Changing a nanobody against gamma carboxymuconolactone decarboxylase

Target, gamma carboxymuconolactone decarboxylase: MNEQDLYERGLDVRRDVLGAEYVDSGLAEADDFMMTFQRAVTELAWGYAWSRPGLDRTTRAILTLGILAGLGRHQELGIYTKGAIRNGVTIDEIKEILVHVTAYCGTPAGRQAFLAAHGSLKEAGALP

Starting nanobody (both chains are numbered sequentially, without an antibody scheme): EVQLVESGGGLVQAGGSLRLSCVASGIIIEEHQIAWYRQPPGNERDWVATIWEDNTILADSVKGRFTVSRDNAKNTLYLQMNSLEPEDTATYYCWDANNKIWGQGTLVTVSS

Predicted structure:
């Protein structure tokens, strides 16, 4: 598979997981400098990692939430929380993921992860 | 035995409206996270909407045109589709996120 095929596959997966509107908006705003990043993430994360058959999309979404929450990547955690809903992760499962992060990464990290996910879910209308 | 059965699909002209139903058995639909997805002809399944408790989330492409409601007494979820466009042509499925169970789908065709 050449780089163009990897990019095209990655873009399809990225749009499917995170939402076409979100992804296309980010690509439309990217200048040449930022397109280097956009192509890299589309190929490496989406064309390669997310496209592997060994875990299904829902399981990868759960795993990714745990990684982002544990690393304190709060902006990305918000984006991927909305993506997780799109991909069949339940609100109860999101809470379980963040409880697990709290247990293994500490209560301050868990608090911030809960706040980031909570804010994203409220913004999306998933919570009152 | 959990089952979801969609109905209400059909042929409609652009600008028209349809209401889809998803009748559940084997679960209490109010207690589950339920979603609508659609699969356009020859394309992959796209997320349309999710309902969790009394909260709904809609895909950007359908905001302002589609609404989701639930009748707990009938154990039924509804998708009200207004201002339909040819791009809305698809088989519509409901999906129980808690059990990972799909309905059989109902076809909506929007003619120009």
């Amino acid at each position: 598979m050449n780089e163009q095929d990897l990019y095209e596959r990655g873009l399809d997966v990225r749009r499917d997981v995170l939402g076409a509107e979100y992804v296309d908006s980010g690509l439309a705003e990217a200048d040449d400098f930022m397109m280097t990043f956009q192509r890299a993430v589309t190929e490496l994360a989406w064309g390669y990692a997310w496209s592997r058959p060994g875990l299904d999309r829902t399981t990868r979404a759960i795993l990714t939430l745990g990684i982002l929450a544990g690393l304190g990547r709060h902006q990305e955690l918000g984006i991927y929380t909305k993506g997780a809903i799109r991909n069949g992760v339940t609100i109860d499962e999101i809470k379980e993921i963040l409880v697990h992060v709290t247990a293994y990464c500490g209560t301050p990290a868990g608090r911030q992860a809960f706040l980031a996910a909570h804010g994203s879910l409220k913004e999306a209308g998933a919570l009152p | 035995e959990v089952q979801l059965v969609e109905s209400g699909g059909g042929l409609v002209q652009a600008g028209g409206s349809l209401r889809l139903s998803c009748v559940a058995s084997g679960i209490i639909i109010e207690e589950h996270q339920i979603a609508w997805y659609r699969q356009p002809p020859g394309n992959e399944r796209d997320w349309v909407a999710t309902i969790w408790e009394d909260n709904t989330i809609l895909a950007d492409s359908v905001k302002g045109r589609f609404t989701v409601s639930r009748d707990n007494a009938k154990n039924t979820l509804y998708l009200q589709m207004n201002s339909l466009e040819p791009e809305d042509t698809a088989t519509y499925y409901c999906w129980d996120a808690n059990n990972k169970i799909w309905g059989q789908g109902t076809l909506v065709t929007v003619s120009s």

The structures and binding effects described here may be plausible, but all are computed predictions, not measurements.

Trial 1. The binder's T56, in CDR2, grazes the target's A124 and G125, while A97, in CDR3, grazes G88 and T90. What does T56I/A97Y do? Result: The variant is expected to be a much weaker binder, and the starting design remains the running best. No reliable pose emerges. Either larger side chain might crowd the target, but the pair cannot be separated.

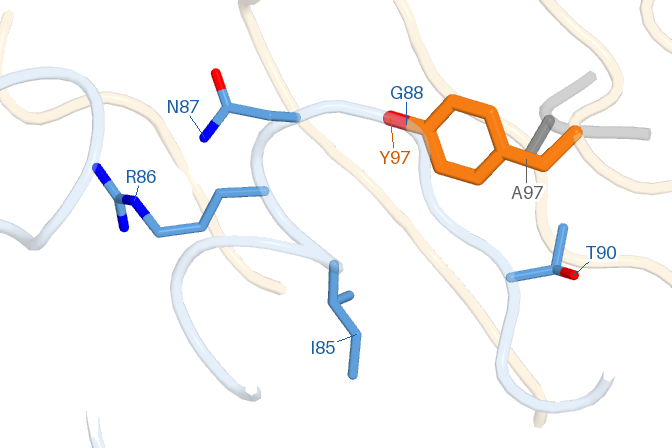
A97Y beside target residues R86, N87, G88 and T90, with the old side chain gray, the new one orange and the target's residues blue. Only one of the repeated predictions is pictured each time, with dashes for its possible hydrogen bonds; the text follows the consensus of the predictions, so the two can differ.

Trial 2. The binder's K100, in CDR3, forms a salt bridge with the target's E93 and a hydrogen bond to the backbone of G88. How does K100S fare? Result: A much weaker binder is expected, with no dependable pose. Serine is uncharged and probably too short to replace either interaction.

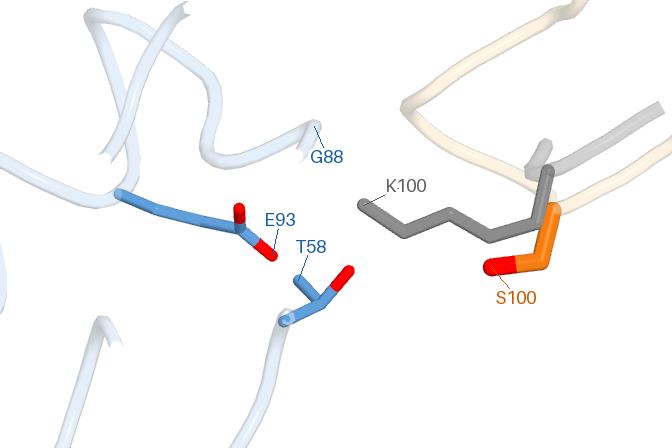
K100S with target residues T58, G88 and E93.

Trial 3. The binder's I57, in CDR2, rests against the target's A124 and A126, and A97 lightly touches G88 and T90. What follows from I57L/A97N? Result: This design is expected to be a far weaker binder. It cannot be placed confidently on the target. Leucine branches differently and asparagine adds polar bulk, so either could upset the fit.

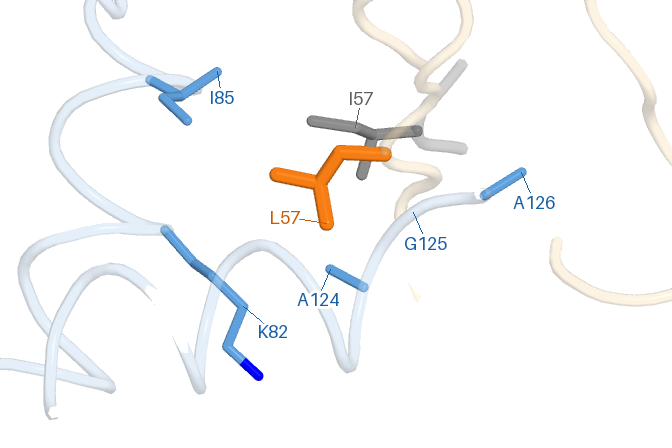
I57L with target residues I85, A124, G125 and A126.

Trial 4. The binder's N98, in CDR3, only brushes the target's T90. Does N98Y make a difference? Result: Expected binding is about the same, and the change is not kept. Y98 lies against T90 and hydrogen-bonds to D92, and the binder's W52 gains contact with the target's L127. However, K100 loses its hydrogen bond to the target's G88, which may cancel those gains.

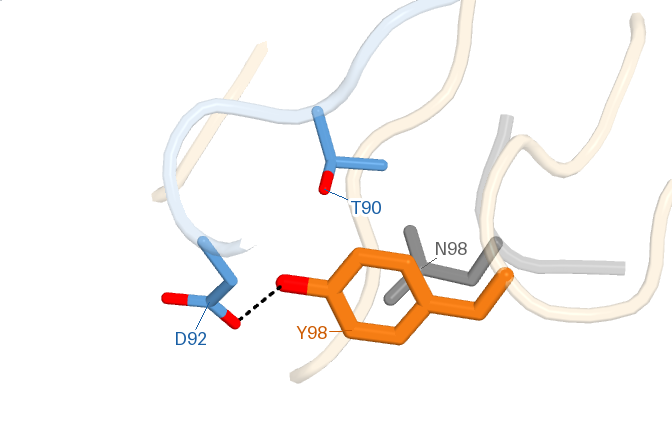
N98Y with target residues T90 and D92.

Trial 5. The binder's T56 just reaches the target's A124 and G125. What happens with T56A? Result: The variant is expected to be neither a stronger nor a weaker binder, and is set aside. Alanine keeps the same faint contacts, suggesting that threonine's hydroxyl contributes little.

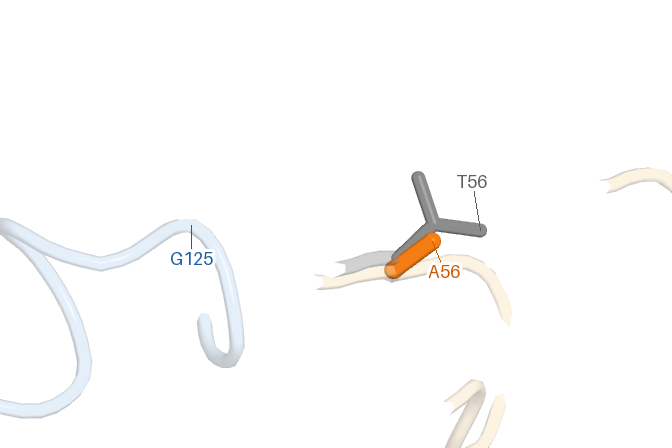
T56A beside the target's G125.

Trial 6. The binder's D54, in CDR2, has no lasting contact with the target. What does D54E do? Result: Predicted binding is essentially unchanged, so D54 stays. Glutamate makes no stable contact either, and lengthening the side chain while keeping its charge appears to matter little.

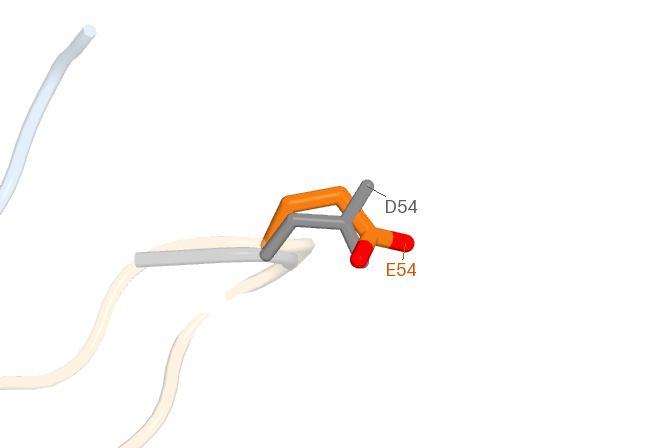
D54E, with no target residue near enough to draw.

Trial 7. The binder's N55, in CDR2, lies against the target's A126 and L127, while K100 engages G88 and E93. How does N55F/K100G fare? Result: The pair is expected to give a much weaker binder. No trustworthy pose is found. Losing the lysine could be enough, as in trial 2, so this says little about phenylalanine at 55.

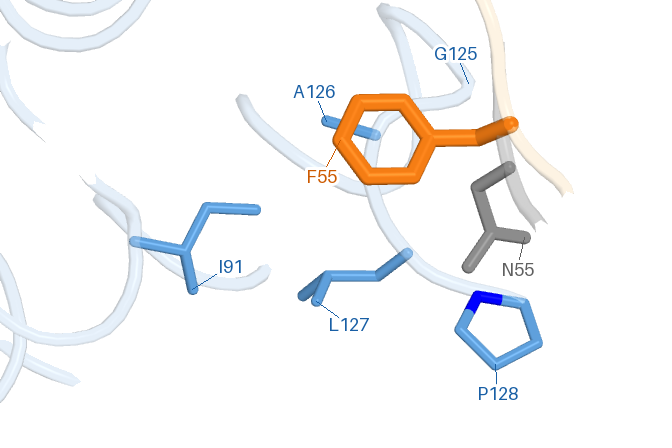
N55F with target residues I91, A126, L127 and P128.

Trial 8. N55D puts a negative charge on the binder residue that meets the target's A126 and L127, while keeping nearly the same shape. What is the effect? Result: A far weaker binder is expected, without a reliable pose. The likely cause is the carboxylate, which is costly to shield from water against nonpolar residues and lacks asparagine's hydrogen-bond donor.

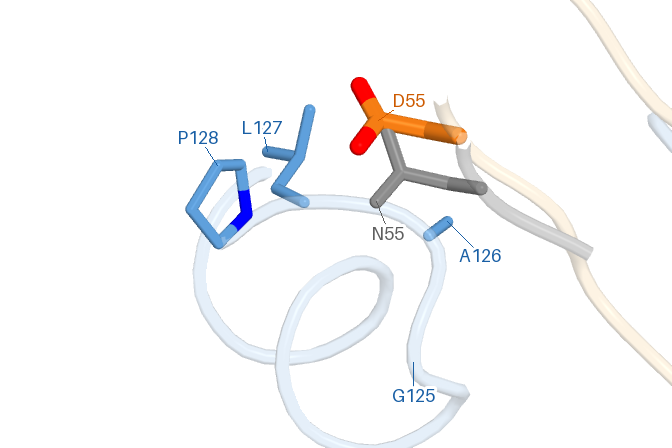
N55D with target residues G125, A126, L127 and P128.

Trial 9. The binder's E53, in CDR2, makes no stable contact with the target. What comes of reversing its charge with E53K? Result: The variant is expected to be a stronger binder and becomes the running best. K53 has no lasting contact either, so contacts do not explain the gain. Longer-range attraction to acidic target residues is one possibility.

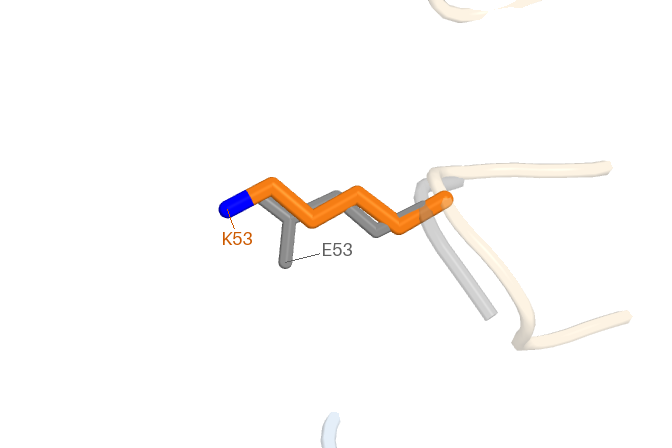
E53K, with no target residue within drawing distance.

Trial 10. The binder's A59, at the end of CDR2, has no persistent target contact. What does A59D do? Result: A stronger binder is expected, and A59D joins E53K in the running best. D59 forms a salt bridge with the target's R86, and the binder's I57 settles more closely against the target's I85, A124 and G125. The charge pair probably helps seat this part of the nanobody.

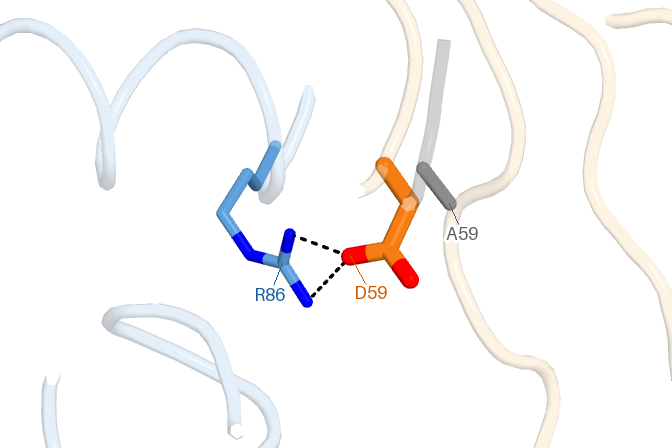
A59D beside the target's R86.

Trial 11. The binder's Q33, in CDR1, hydrogen-bonds to the backbone of the target's V89 and I91 and rests on T90. K100 still engages the target's G88 and E93. How does Q33K/K100A fare? Result: Compared with the running best, this is expected to be a much weaker binder. There is no dependable pose. Both changes remove side chains that make polar contacts, and their effects cannot be told apart.

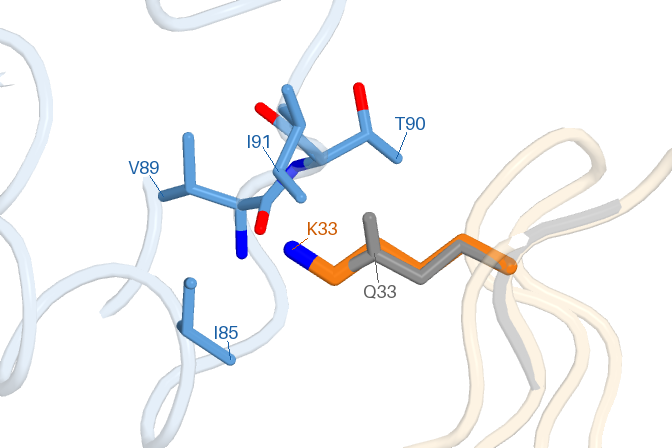
Q33K, with the variant laid onto the earlier design's pose, near target residues I85, V89, T90 and I91.

Trial 12. The binder's I57 now contacts the target's I85, A124, G125 and A126, while N98 skims T90. What follows from I57Y/N98A? Result: Expected binding stays about level, and neither change is kept. Y57 reaches the target's K82 but leaves G125, and A98 makes no stable contact. The binder's N55 gains contact with the target's P128, and T56 forms a backbone hydrogen bond with G125. Meanwhile, the binder's Y37 and K100 lose their hydrogen bonds to G88, and K100 loses its salt bridge. Gains in CDR2 may offset these losses, so that salt bridge is apparently not indispensable in every setting.

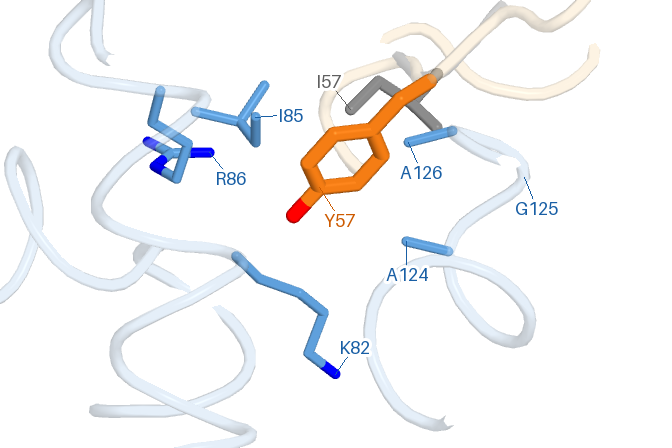
I57Y with target residues K82, I85, A124, G125 and A126.

Trial 13. The binder's N55 meets the target's A126 and L127, and W95, in CDR3, has only slight contact with G88 in the running best. What does N55H/W95L do? Result: The design is expected to be a comparable binder and is not carried forward. H55 adds contact with the target's P128, L95 still grazes G88, and the binder's I57 loses contact with I85 and G125. Histidine, polar and mostly neutral, seems tolerable at 55, at least in this pairing.

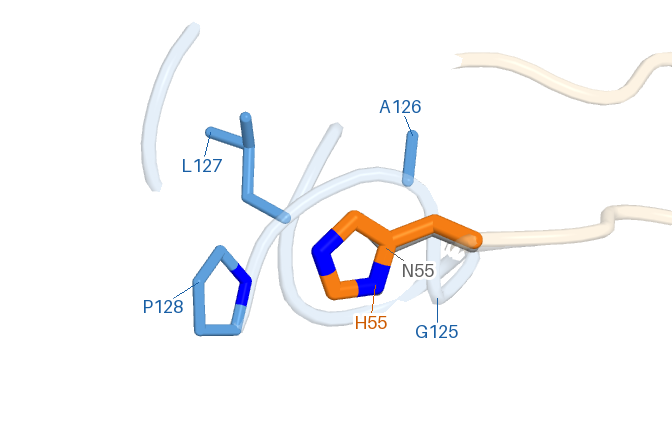
N55H with target residues G125, A126, L127 and P128.

Trial 14. The binder's W52, in CDR2, lies against the target's I91 and D92. How does W52Y fare? Result: No clear change in binding is expected, and W52 stays. Tyrosine keeps the I91 contact, reaches L127 and hydrogen-bonds to D92, while the binder's Y37 loses its hydrogen bond to the target's G88. Either aromatic ring seems able to cover I91.

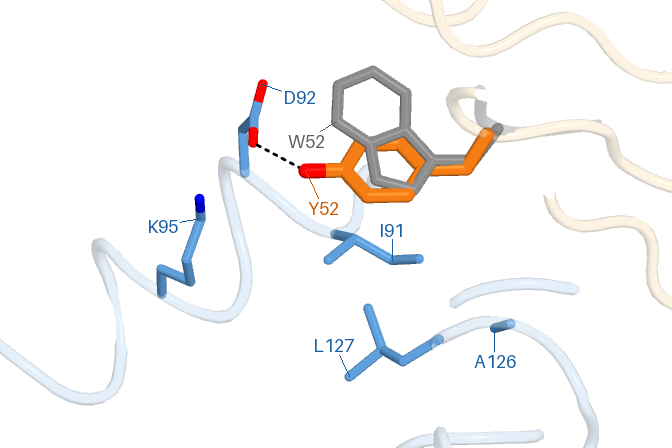
W52Y with target residues I91, D92 and L127.

Trial 15. The binder's I57 touches the target's I85, A124, G125 and A126, and W95 brushes G88. What happens with I57V/W95Y? Result: Together the changes are expected to make a stronger binder, and both enter the running best. V57 keeps only A124 and A126, while Y95 still brushes G88. These contacts do not account for the gain. Smaller side chains may ease the fit, but neither change can be credited alone.

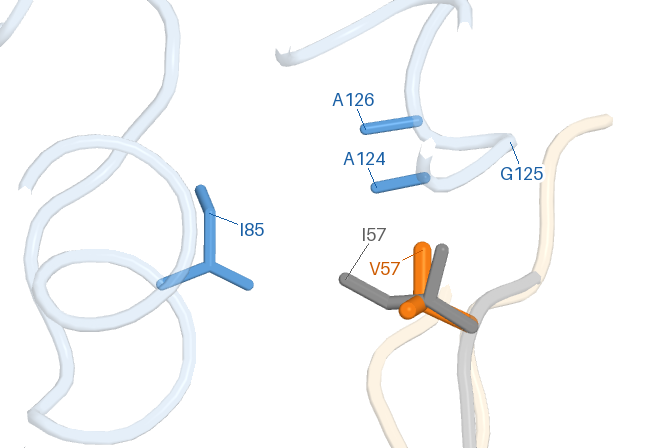
I57V with target residues I85, A124, G125 and A126.

Trial 16. The binder's N55 rests on the target's A126 and L127, and K100 now holds only its salt bridge with E93. What comes of N55K/K100L? Result: The expectation is a far weaker binder. K55 keeps both contacts and adds the target's P128, but L100 has no lasting contact. Loss of the lysine at 100 is the likelier cause, given trial 2, although a charge at 55 may contribute.

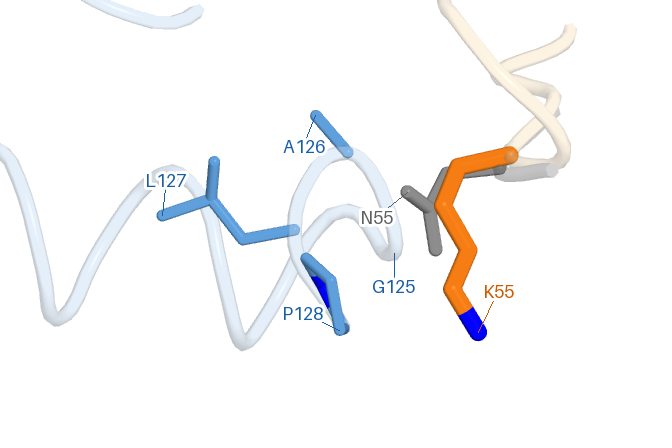
N55K with target residues G125, A126, L127 and P128.

Trial 17. The binder's A97 lightly touches the target's G88 and T90. What does A97I do? Result: This variant is expected to be a weaker binder, so alanine stays. I97 presses more fully against both residues, but the binder's Y37 loses its hydrogen bond to the backbone of G88. Extra bulk may shift the target loop relative to the nanobody, which would also fit trials 1 and 3.

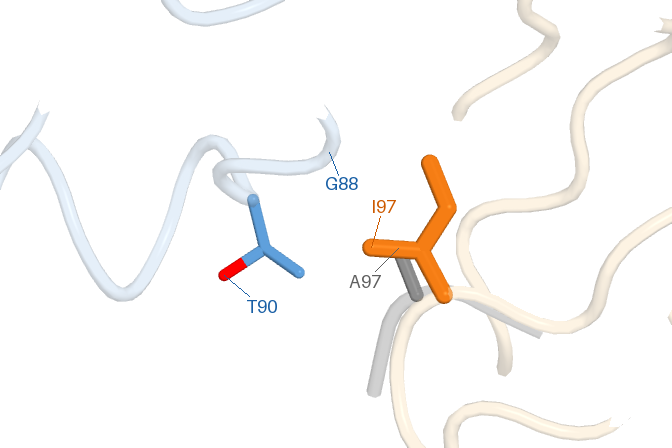
A97I with target residues G88 and T90.

Trial 18. The binder's Q33 bonds to the backbone of the target's V89 and I91 and lies against T90. How does Q33M fare? Result: A much weaker binder is expected, and the running best stands. M33 contacts the target's I85 and T90 but makes neither hydrogen bond. Glutamine's amide can both donate and accept such bonds, and nonpolar contact apparently cannot replace them.

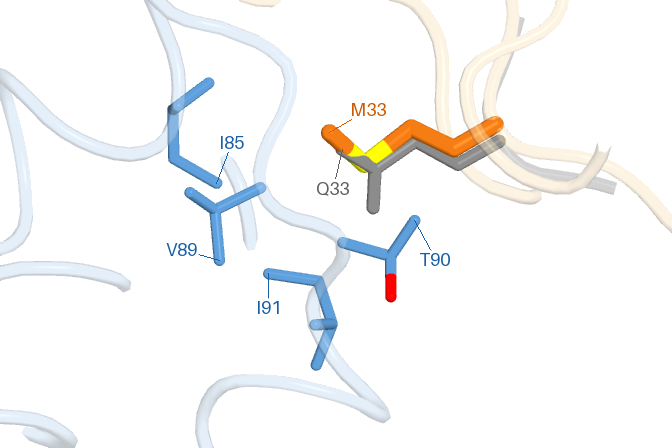
Q33M with target residues I85, V89, T90 and I91.

The overall best design carries E53K/I57V/A59D/W95Y. Its interface is confidently predicted, and it is expected to be a much stronger binder than the starting nanobody.

Final sequence: EVQLVESGGGLVQAGGSLRLSCVASGIIIEEHQIAWYRQPPGNERDWVATIWKDNTVLDDSVKGRFTVSRDNAKNTLYLQMNSLEPEDTATYYCYDANNKIWGQGTLVTVSS

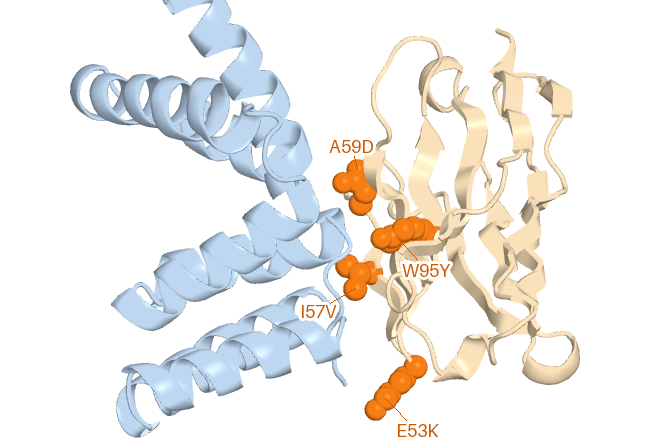
The whole final complex, with the target pale blue, the binder pale orange and the side chains that differ from the start as orange spheres.

The predictions favor a binder that meets the target's I85 to E93 stretch with well-placed polar groups. Glutamine at binder position 33 bonds to the backbone of V89 and I91, and tyrosine at 37 to that of R86 and G88. Aspartate at 59 pairs with the target's R86, and lysine at 100 with E93. Around these, the binder's W47 and T50 rest on the target's R86 and I85, though neither they nor Y37 are varied here.

An aromatic residue at binder position 52 suits the target's I91, and a neutral polar residue at 55 suits A126 and L127. Valine at 57, against the target's A124 and A126, is favored together with tyrosine at 95. Lysine is preferred to glutamate at 53 despite making no stable contact.

The predictions argue against replacing the binder's Q33 or K100, putting aspartate at 55, or enlarging A97. They also give no reason to add contacts for their own sake, since new ones often come with losses elsewhere, especially of hydrogen bonds to the target's G88.